The starting design was a 68-residue minibinder with two helices set against a bacterial transporter, of which the sequence below may be a single domain.

Target: MTDADNNNAKSELKSNSQPNNPLHGVKLDDIVTYLEDKYGWEELGSRINIRCFTHDPSVKSSLKFLRRTPWAREKVERLYLKSIR

Starting binder: SRRRRRILRIIERLFRILERLDNFLMRIIRILKRIFGDTEEVQRLEQFVKNELQELFFALIKMEDAAQ

Folding the sequences together gives this model.
Amino acid sequence: MTDADNNNAKSELKSNSQPNNPLHGVKLDDIVTYLEDKYGWEELGSRINIRCFTHDPSVKSSLKFLRRTPWAREKVERLYLKSIR
Amino acid sequence: SRRRRRILRIIERLFRILERLDNFLMRIIRILKRIFGDTEEVQRLEQFVKNELQELFFALIKMEDAAQ
């Protein structure tokens, strides 16, 4: 099982439960909490310019948006993976 | 109350519609990038779409909070 790097537009794998996912077992709330603690909202918003980080930000409001928006969640997850190296 | 629960159910349905719209529009953008490349025009369209979708999600989040 692999993340789909193929050109099949129907094959998107966004689940943290997949064994090949480097975020296996990591909750999105942990990711946002870690990034906020590390960067603070202002710096986080400058690195990922999305509304949930720049307008009245909170972990709760960020989770509400990110859980419903795959393209934004991917950006956040990539920053997290970069930040823990 | 029943009215509050009905309103919250309507809002959740709107979230699901918006999620499907978001997925569809991102797919369209990926297709445009494949056909035309990652041109300045495609990048501007992508940013416009993302900005508008964020405004709608944020508005629904605010409405949900007010209804609770």
């Amino acid at each position: 099982m692999t993340d789909a790097d193929n050109n099949n537009a129907k094959s998107e794998l966004k689940s943290n439960s997949q064994p090949n996912n480097p975020l296996h077992g990591v909750k999105l709330d942990d990711i946002v909490t870690y990034l906020e603690d590390k960067y603070g909202w202002e710096e986080l918003g400058s690195r990922i310019n999305i509304r949930c980080f720049t307008h009245d930000p909170s972990v709760k409001s960020s989770l509400k948006f990110l859980r419903r928006t795959p393209w934004a969640r991917e950006k956040v997850e990539r920053l997290y993976l970069k930040s823990i190296r | 109350s029943r009215r509050r629960r009905r309103i919250l159910r309507i809002i959740e349905r709107l979230f699901r519609i918006l999620e499907r719209l978001d997925n569809f529009l991102m797919r369209i953008i990926r297709i445009l990038k494949r056909i035309f490349g990652d041109t300045e025009e495609v990048q501007r369209l992508e940013q416009f779409v993302k900005n508008e979708l964020q405004e709608l999600f944020f508005a629904l989040i605010k409405m949900e909070d007010a209804a609770q």

On binder helix 1, E12, F15 and E19 gathered around target R68, while D22 and M26 met target W71. On helix 2, Q54, F57 and I61 covered target F65, F58 lay against target R51, and K50 rested on target W71, near the like-charged target K75. Binder E55 and D65 formed salt bridges with target R51 and K64, respectively.

All structures and binding effects described here were computed, not measured. Each candidate was made from the best design so far, called the reference, and compared with it.

## Candidate 1: K50H and F57D

Binder K50 lay against target W71, and binder F57 against target F65 and R68. Together, K50H and F57D were predicted to be very harmful, and no reliable bound pose emerged. Placing a carboxylate against a phenyl ring was probably costly, although the histidine may have contributed.

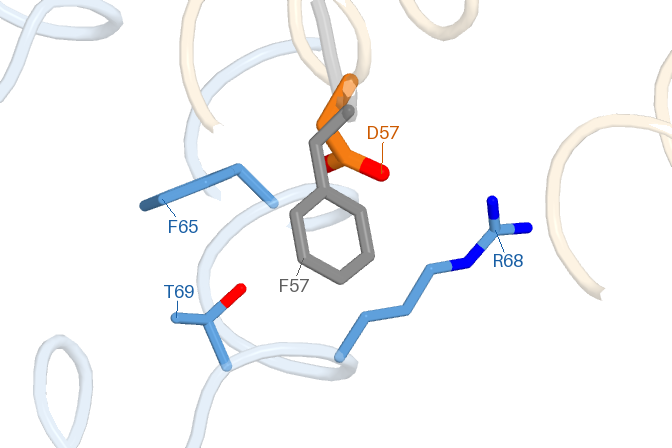
F57D beside target F65, R68 and T69, with the old side chain in gray, the new one in orange and target residues in blue. Only one of the repeated predictions is pictured each time, with dashes for its possible hydrogen bonds; only those that persist from model to model count as bonds in the text.

## Candidate 2: F57M

F57M alone replaced the ring touching target F65 and R68 with a flexible, nonpolar chain. It was predicted to be harmful. Methionine reached the same two residues, but perhaps covered them less well than a flat ring.

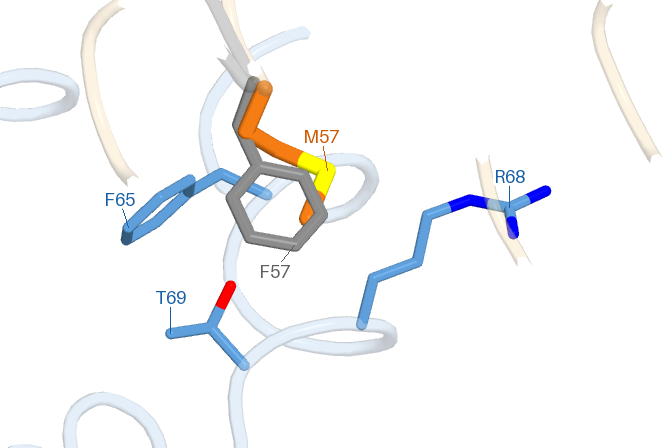
F57M beside target F65, R68 and T69.

## Candidate 3: F15L and F57M

F57M was next paired with F15L, which changed a binder ring resting on target R68. The pair was predicted to be helpful and became the reference. Both positions kept their partners, while binder E55 gained packing against target R51, and binder F58 and I61 reached target S61. Since F57M alone had fared worse, the gain pointed to F15L, whose smaller side chain may have let helix 2 settle closer.

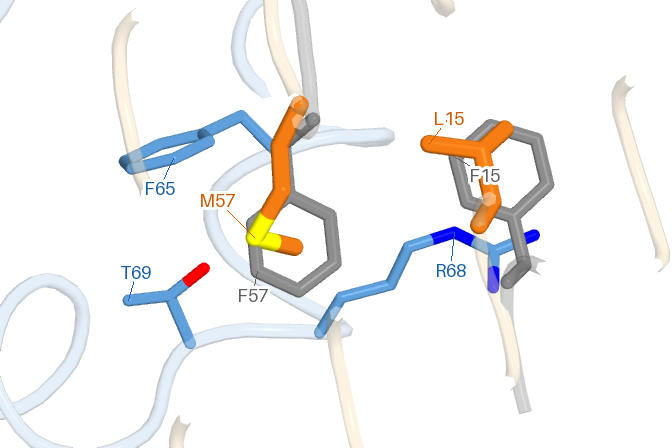
F15L and F57M with target F65, R68 and T69.

## Candidate 4: Q43R and F58S

Binder Q43 had no lasting target contact, whereas F58 now nestled among target R51, C52, H55 and S61. Combining Q43R with F58S was predicted to be severely harmful, and the binder could not be placed with confidence. Loss of the well-connected ring seemed the likelier cause, though it was not tested alone.

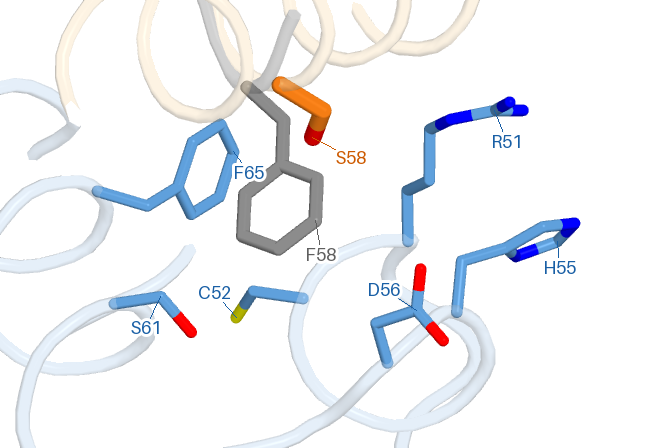
F58S among target R51, C52, H55 and S61.

## Candidate 5: N23R and E64Q

Binder N23 only grazed target P70, and binder E64 formed a salt bridge with target K64. N23R with E64Q was predicted to be helpful, and both were carried forward. The arginine lay against target P70, while the glutamine kept only faint contact with target K64. Packing a longer chain on the proline may have outweighed the lost bridge, but the two effects were not separated.

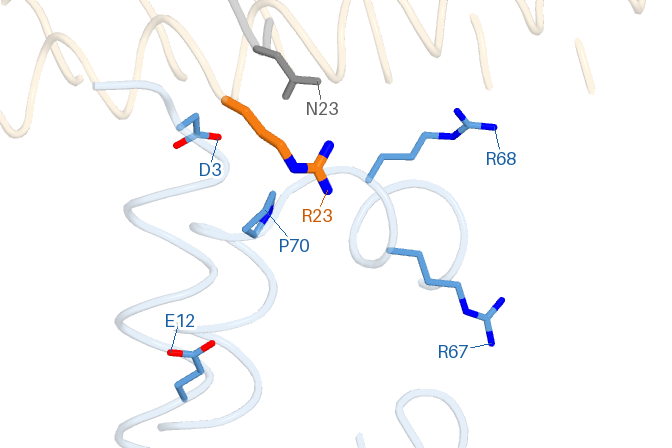
N23R near target R67, R68 and P70.

## Candidate 6: K62R and Q64M

Binder K62 held target D56 through packing, a salt bridge and a hydrogen bond to its backbone, while binder Q64 brushed target K64. K62R and Q64M together were predicted to be strongly harmful. Methionine packed against target K64, and arginine kept the bridge but lost the hydrogen bond. Binder E19 also lost its bridge to target R68, and binder Q54 and F58 lost some packing, suggesting a shift across the interface.

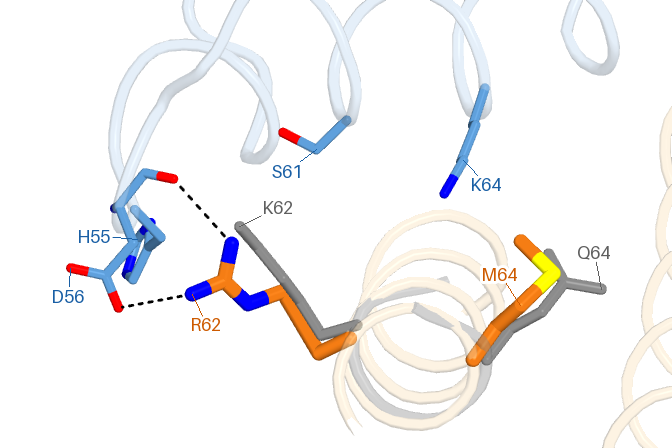
K62R and Q64M with target H55, D56, S61 and K64.

## Candidate 7: E19Y and K62S

E19Y and K62S replaced two charged binder residues, paired with target R68 and D56, respectively. This combination was predicted to be very harmful and gave no dependable pose. Removing a salt bridge from each helix plausibly left too little to hold the binder in position.

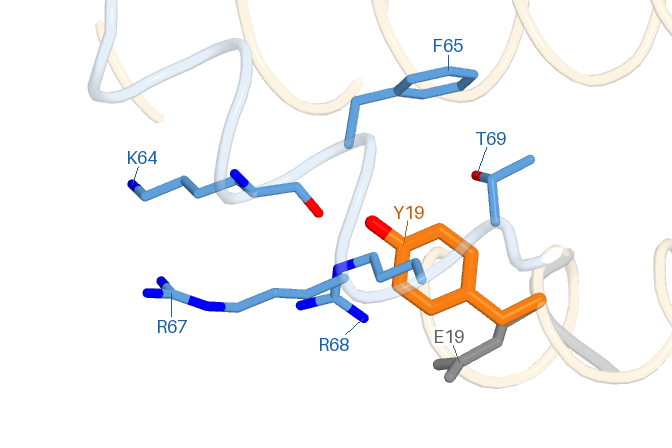
E19Y, overlaid on the reference pose, near target K64, F65 and R68.

## Candidate 8: E55I

In the reference, binder E55 leaned on target R51 without the salt bridge it had made at the start. Predicted to be helpful, E55I joined the reference. Isoleucine touched the same arginine, probably suiting the nonpolar stem of that side chain without the cost of stripping water from a carboxylate.

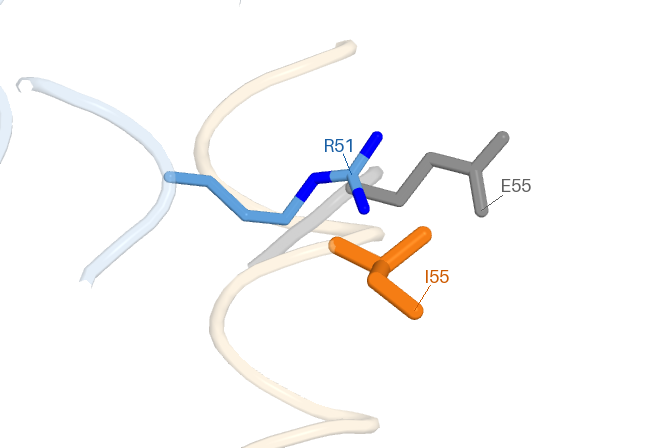
E55I beside target R51.

## Candidate 9: R34K

R34K exchanged one positive residue for another at a helix 1 position with no persistent target contact. The swap was predicted to be harmless, changing little, and was not kept. Lysine likewise found no partner, which probably explained the indifference.

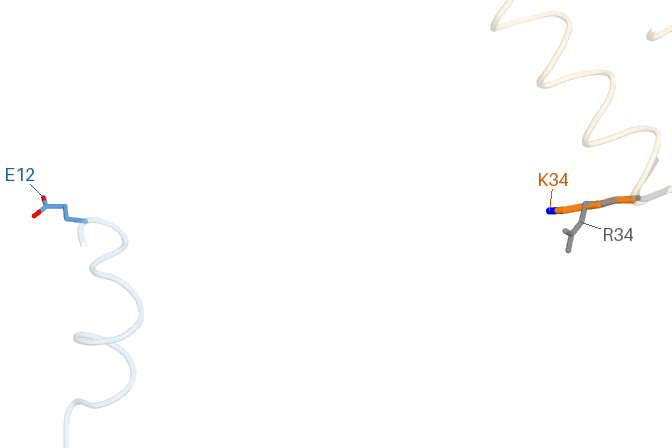
R34K shown with the target's E12.

## Candidate 10: I61M

Binder I61 sat against target S61, K64 and F65. I61M was predicted to be highly harmful. Methionine no longer touched target S61, nor did binder F58, and binder K62 lost its packing and hydrogen bond with target D56. The compact, branched shape of isoleucine apparently helped seat its neighbors, which nonpolar character alone could not do.

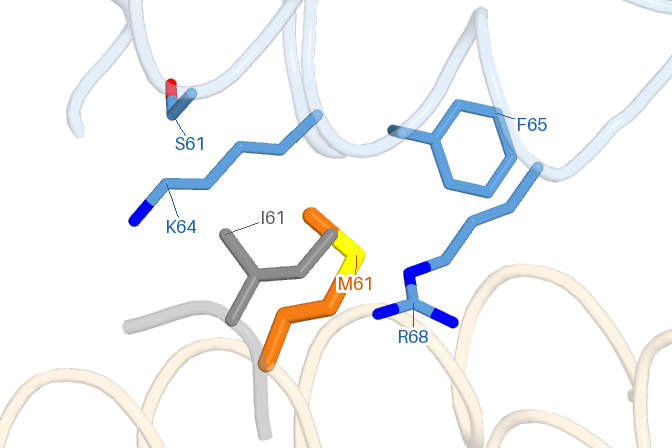
I61M among target S61, K64, F65 and R68.

## Candidate 11: I55L and K62A

Binder I55 touched target R51, and binder K62 gripped target D56. The pairing of I55L with K62A was predicted to be very harmful. Leucine preserved the arginine contact, but alanine fell short of the target, and binder F58 lost target S61. Shortening the lysine was the more plausible cause, although leucine was not assessed separately.

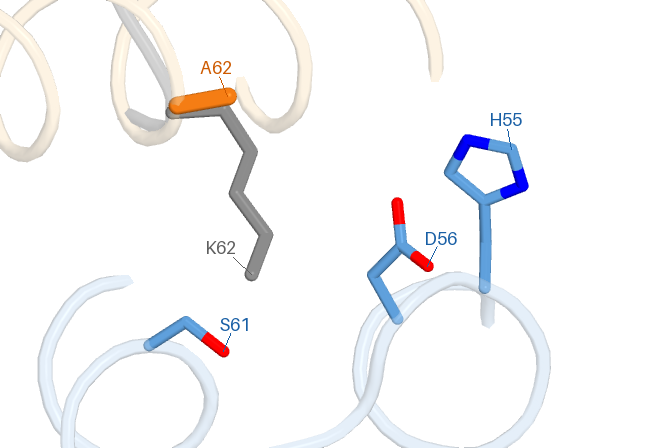
K62A near target H55, D56 and S61.

## Candidate 12: E19Y and Q54Y

Binder E19 bridged to target R68, while binder Q54 packed against target R51 and F65 and hydrogen-bonded to that arginine's backbone. Introducing E19Y and Q54Y was predicted to be severely harmful, leaving the bound arrangement uncertain. The bulky rings may have crowded the interface while removing well-matched polar contacts.

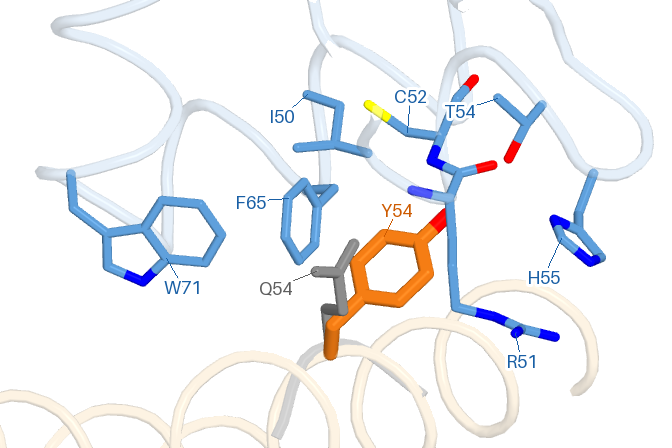
Q54Y, overlaid on the reference pose, among target I50, R51, F65 and W71.

## Candidate 13: D22A and I55E

D22A removed a side chain hydrogen-bonded to target W71, and I55E restored the original glutamate beside target R51. Jointly they were predicted to be strongly harmful. Alanine had no stable contact, and although glutamate formed a salt bridge with target R51, binder Q54 stopped packing there. The bridge seemingly could not repay the lost hydrogen bond and nonpolar contact.

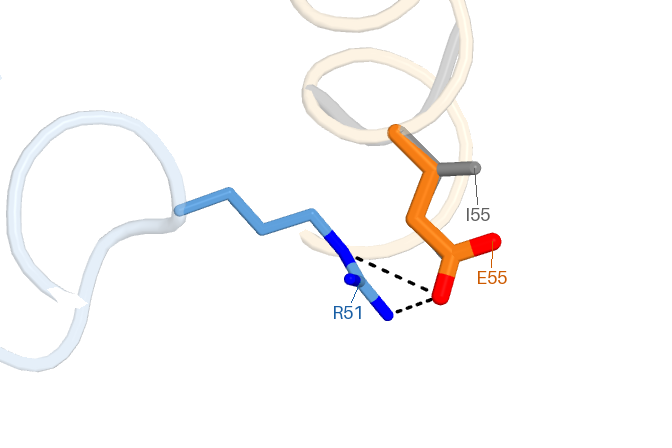
I55E beside target R51.

## Candidate 14: R23I and K50Y

Binder R23 rested on target P70, and binder K50 on target W71. R23I plus K50Y was predicted to be very harmful. Both new residues kept those partners, and binder V49 and Q54 also reached target W71, so the contacts did not explain the result.

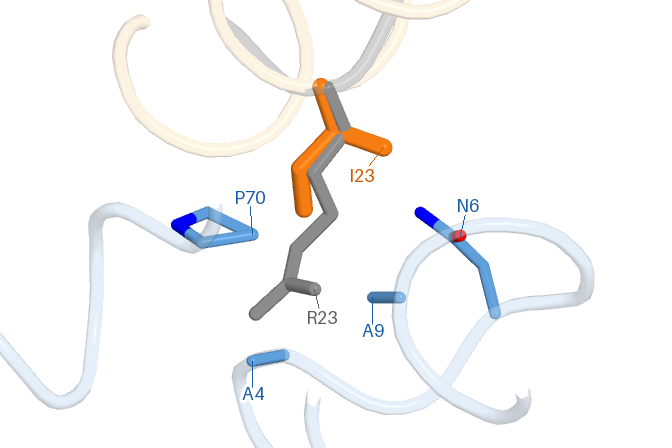
R23I near target P70, with the reference binder overlaid on the new pose.

## Candidate 15: M57F and F58A

M57F restored a ring beside target F65 and R68, while F58A removed the one touching target R51, C52, H55 and S61. The exchange was predicted to be highly harmful. Binder F57 kept methionine's partners, but alanine merely skimmed target R51, and binder I61 and K62 lost contacts too. As in candidate 4, the missing ring at binder position 58 was the likely cause.

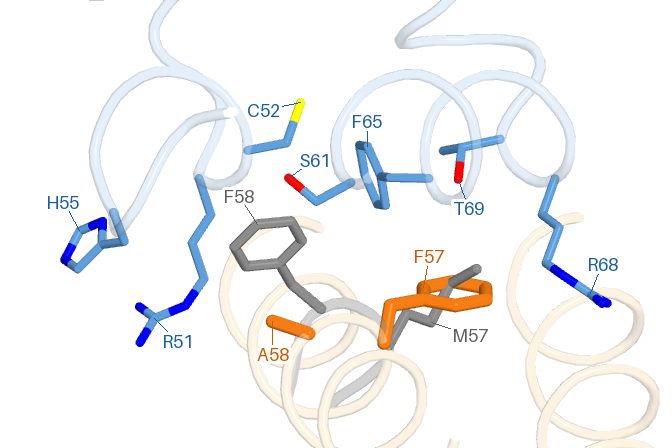
M57F and F58A with target R51, C52, H55, S61, F65 and R68.

## Candidate 16: K50H

K50H, this time alone, changed the binder lysine lying on target W71. The mutation was predicted to be harmful. Histidine still touched the tryptophan, and binder Q54 joined it, so the contacts offered no clear reason. Lysine's long, flexible chain may simply have fitted the indole better.

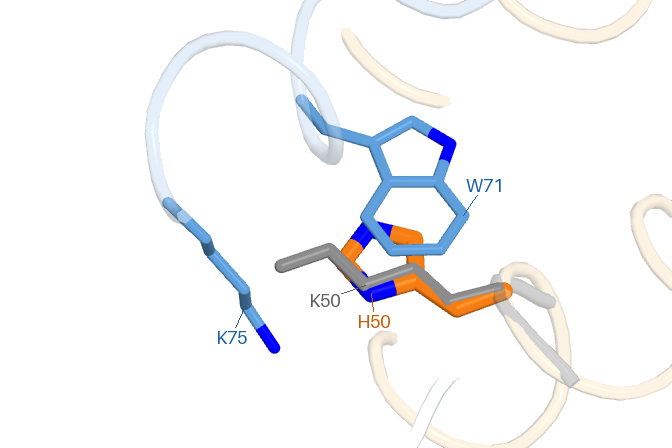
K50H near target W71 and K75, with the reference binder overlaid on the new pose.

## Candidate 17: L15E

L15E put a negative charge where leucine had packed against target R68. This was predicted to be harmful. The glutamate made a salt bridge with that arginine, but binder E12 lost its own, binder R16 came close to the same positive charge, and helix 2 lost some packing. The new bridge seemed to displace an existing one while sacrificing a nonpolar contact.

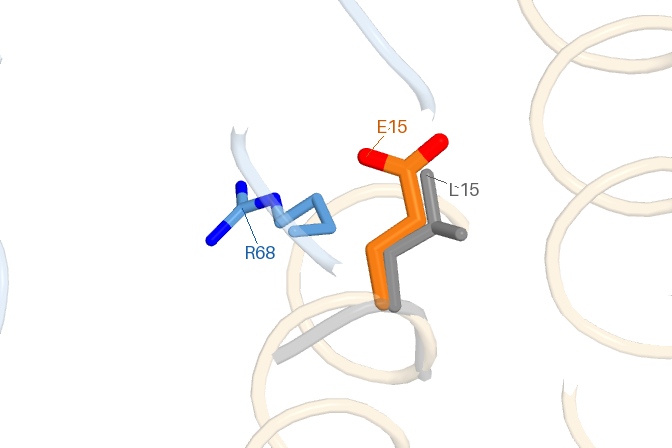
L15E beside target R68, with the reference binder overlaid on the new pose.

## Candidate 18: R16W and K50Y

Binder R16 made only glancing contact with target R68, and binder K50 lay on target W71. R16W and K50Y were together predicted to be very harmful. The new tryptophan found no consistent partner, tyrosine stayed on target W71, and binder Q54 traded packing on target R51 for target W71. That shift may have mattered, but neither mutation was isolated.

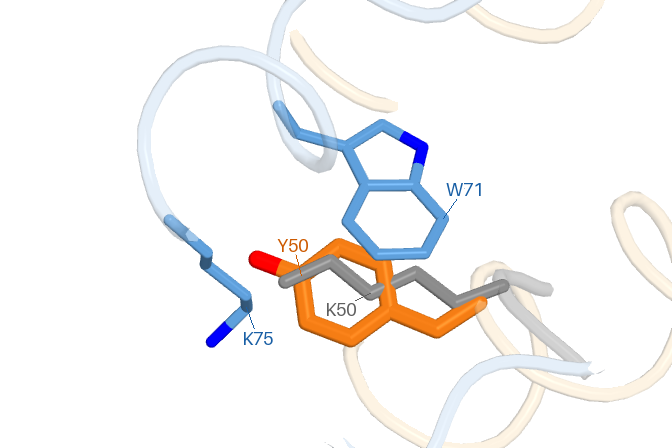
K50Y beside target W71 and K75.

## The resulting design

Candidate 8 was the best overall. It carried F15L, N23R, E55I, F57M and E64Q, had a confidently modelled interface, and was predicted to be far better than the start.

Final binder: SRRRRRILRIIERLLRILERLDRFLMRIIRILKRIFGDTEEVQRLEQFVKNELQILMFALIKMQDAAQ

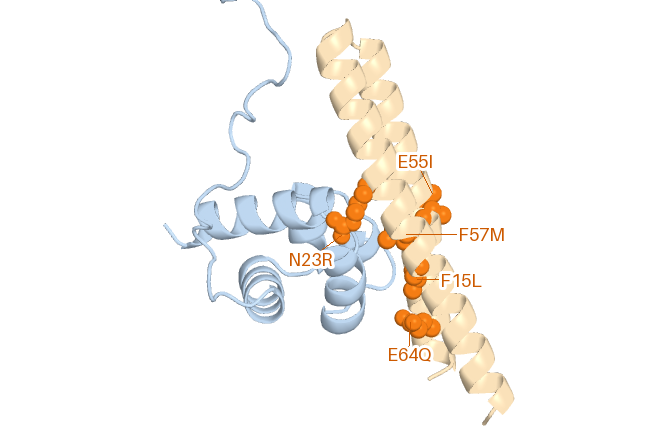
The final complex, with the target in pale blue, the binder in pale orange and side chains that differ from the start as orange spheres.

## What this target wants from a binder

The predictions favored a closely fitted nonpolar face on binder helix 2: isoleucine at 55 against target R51, phenylalanine at 58 among target R51, C52, H55 and S61, and isoleucine at 61 against target S61, K64 and F65. Binder position 57 suited a nonpolar side chain over target F65, with methionine retained only alongside leucine at 15. At binder positions 15 and 55, aliphatic residues beat glutamate even though both faced target arginines.

Around this face, the favored design kept specific polar contacts: binder K62 with target D56, binder Q54 with the backbone of target R51, binder D22 with target W71, binder E12 and E19 with target R68, and binder D65 with target K64. None of these was mutated alone, so their individual worth remained uncertain. Long side chains completed the interface, with binder R23 on target P70 and binder M26 and K50 on target W71.

The predictions disfavored methionine at binder position 61 and every candidate that shrank F58, replaced K62 or put a ring at 19, 50 or 54. They also argued against giving up nonpolar packing merely to add a salt bridge.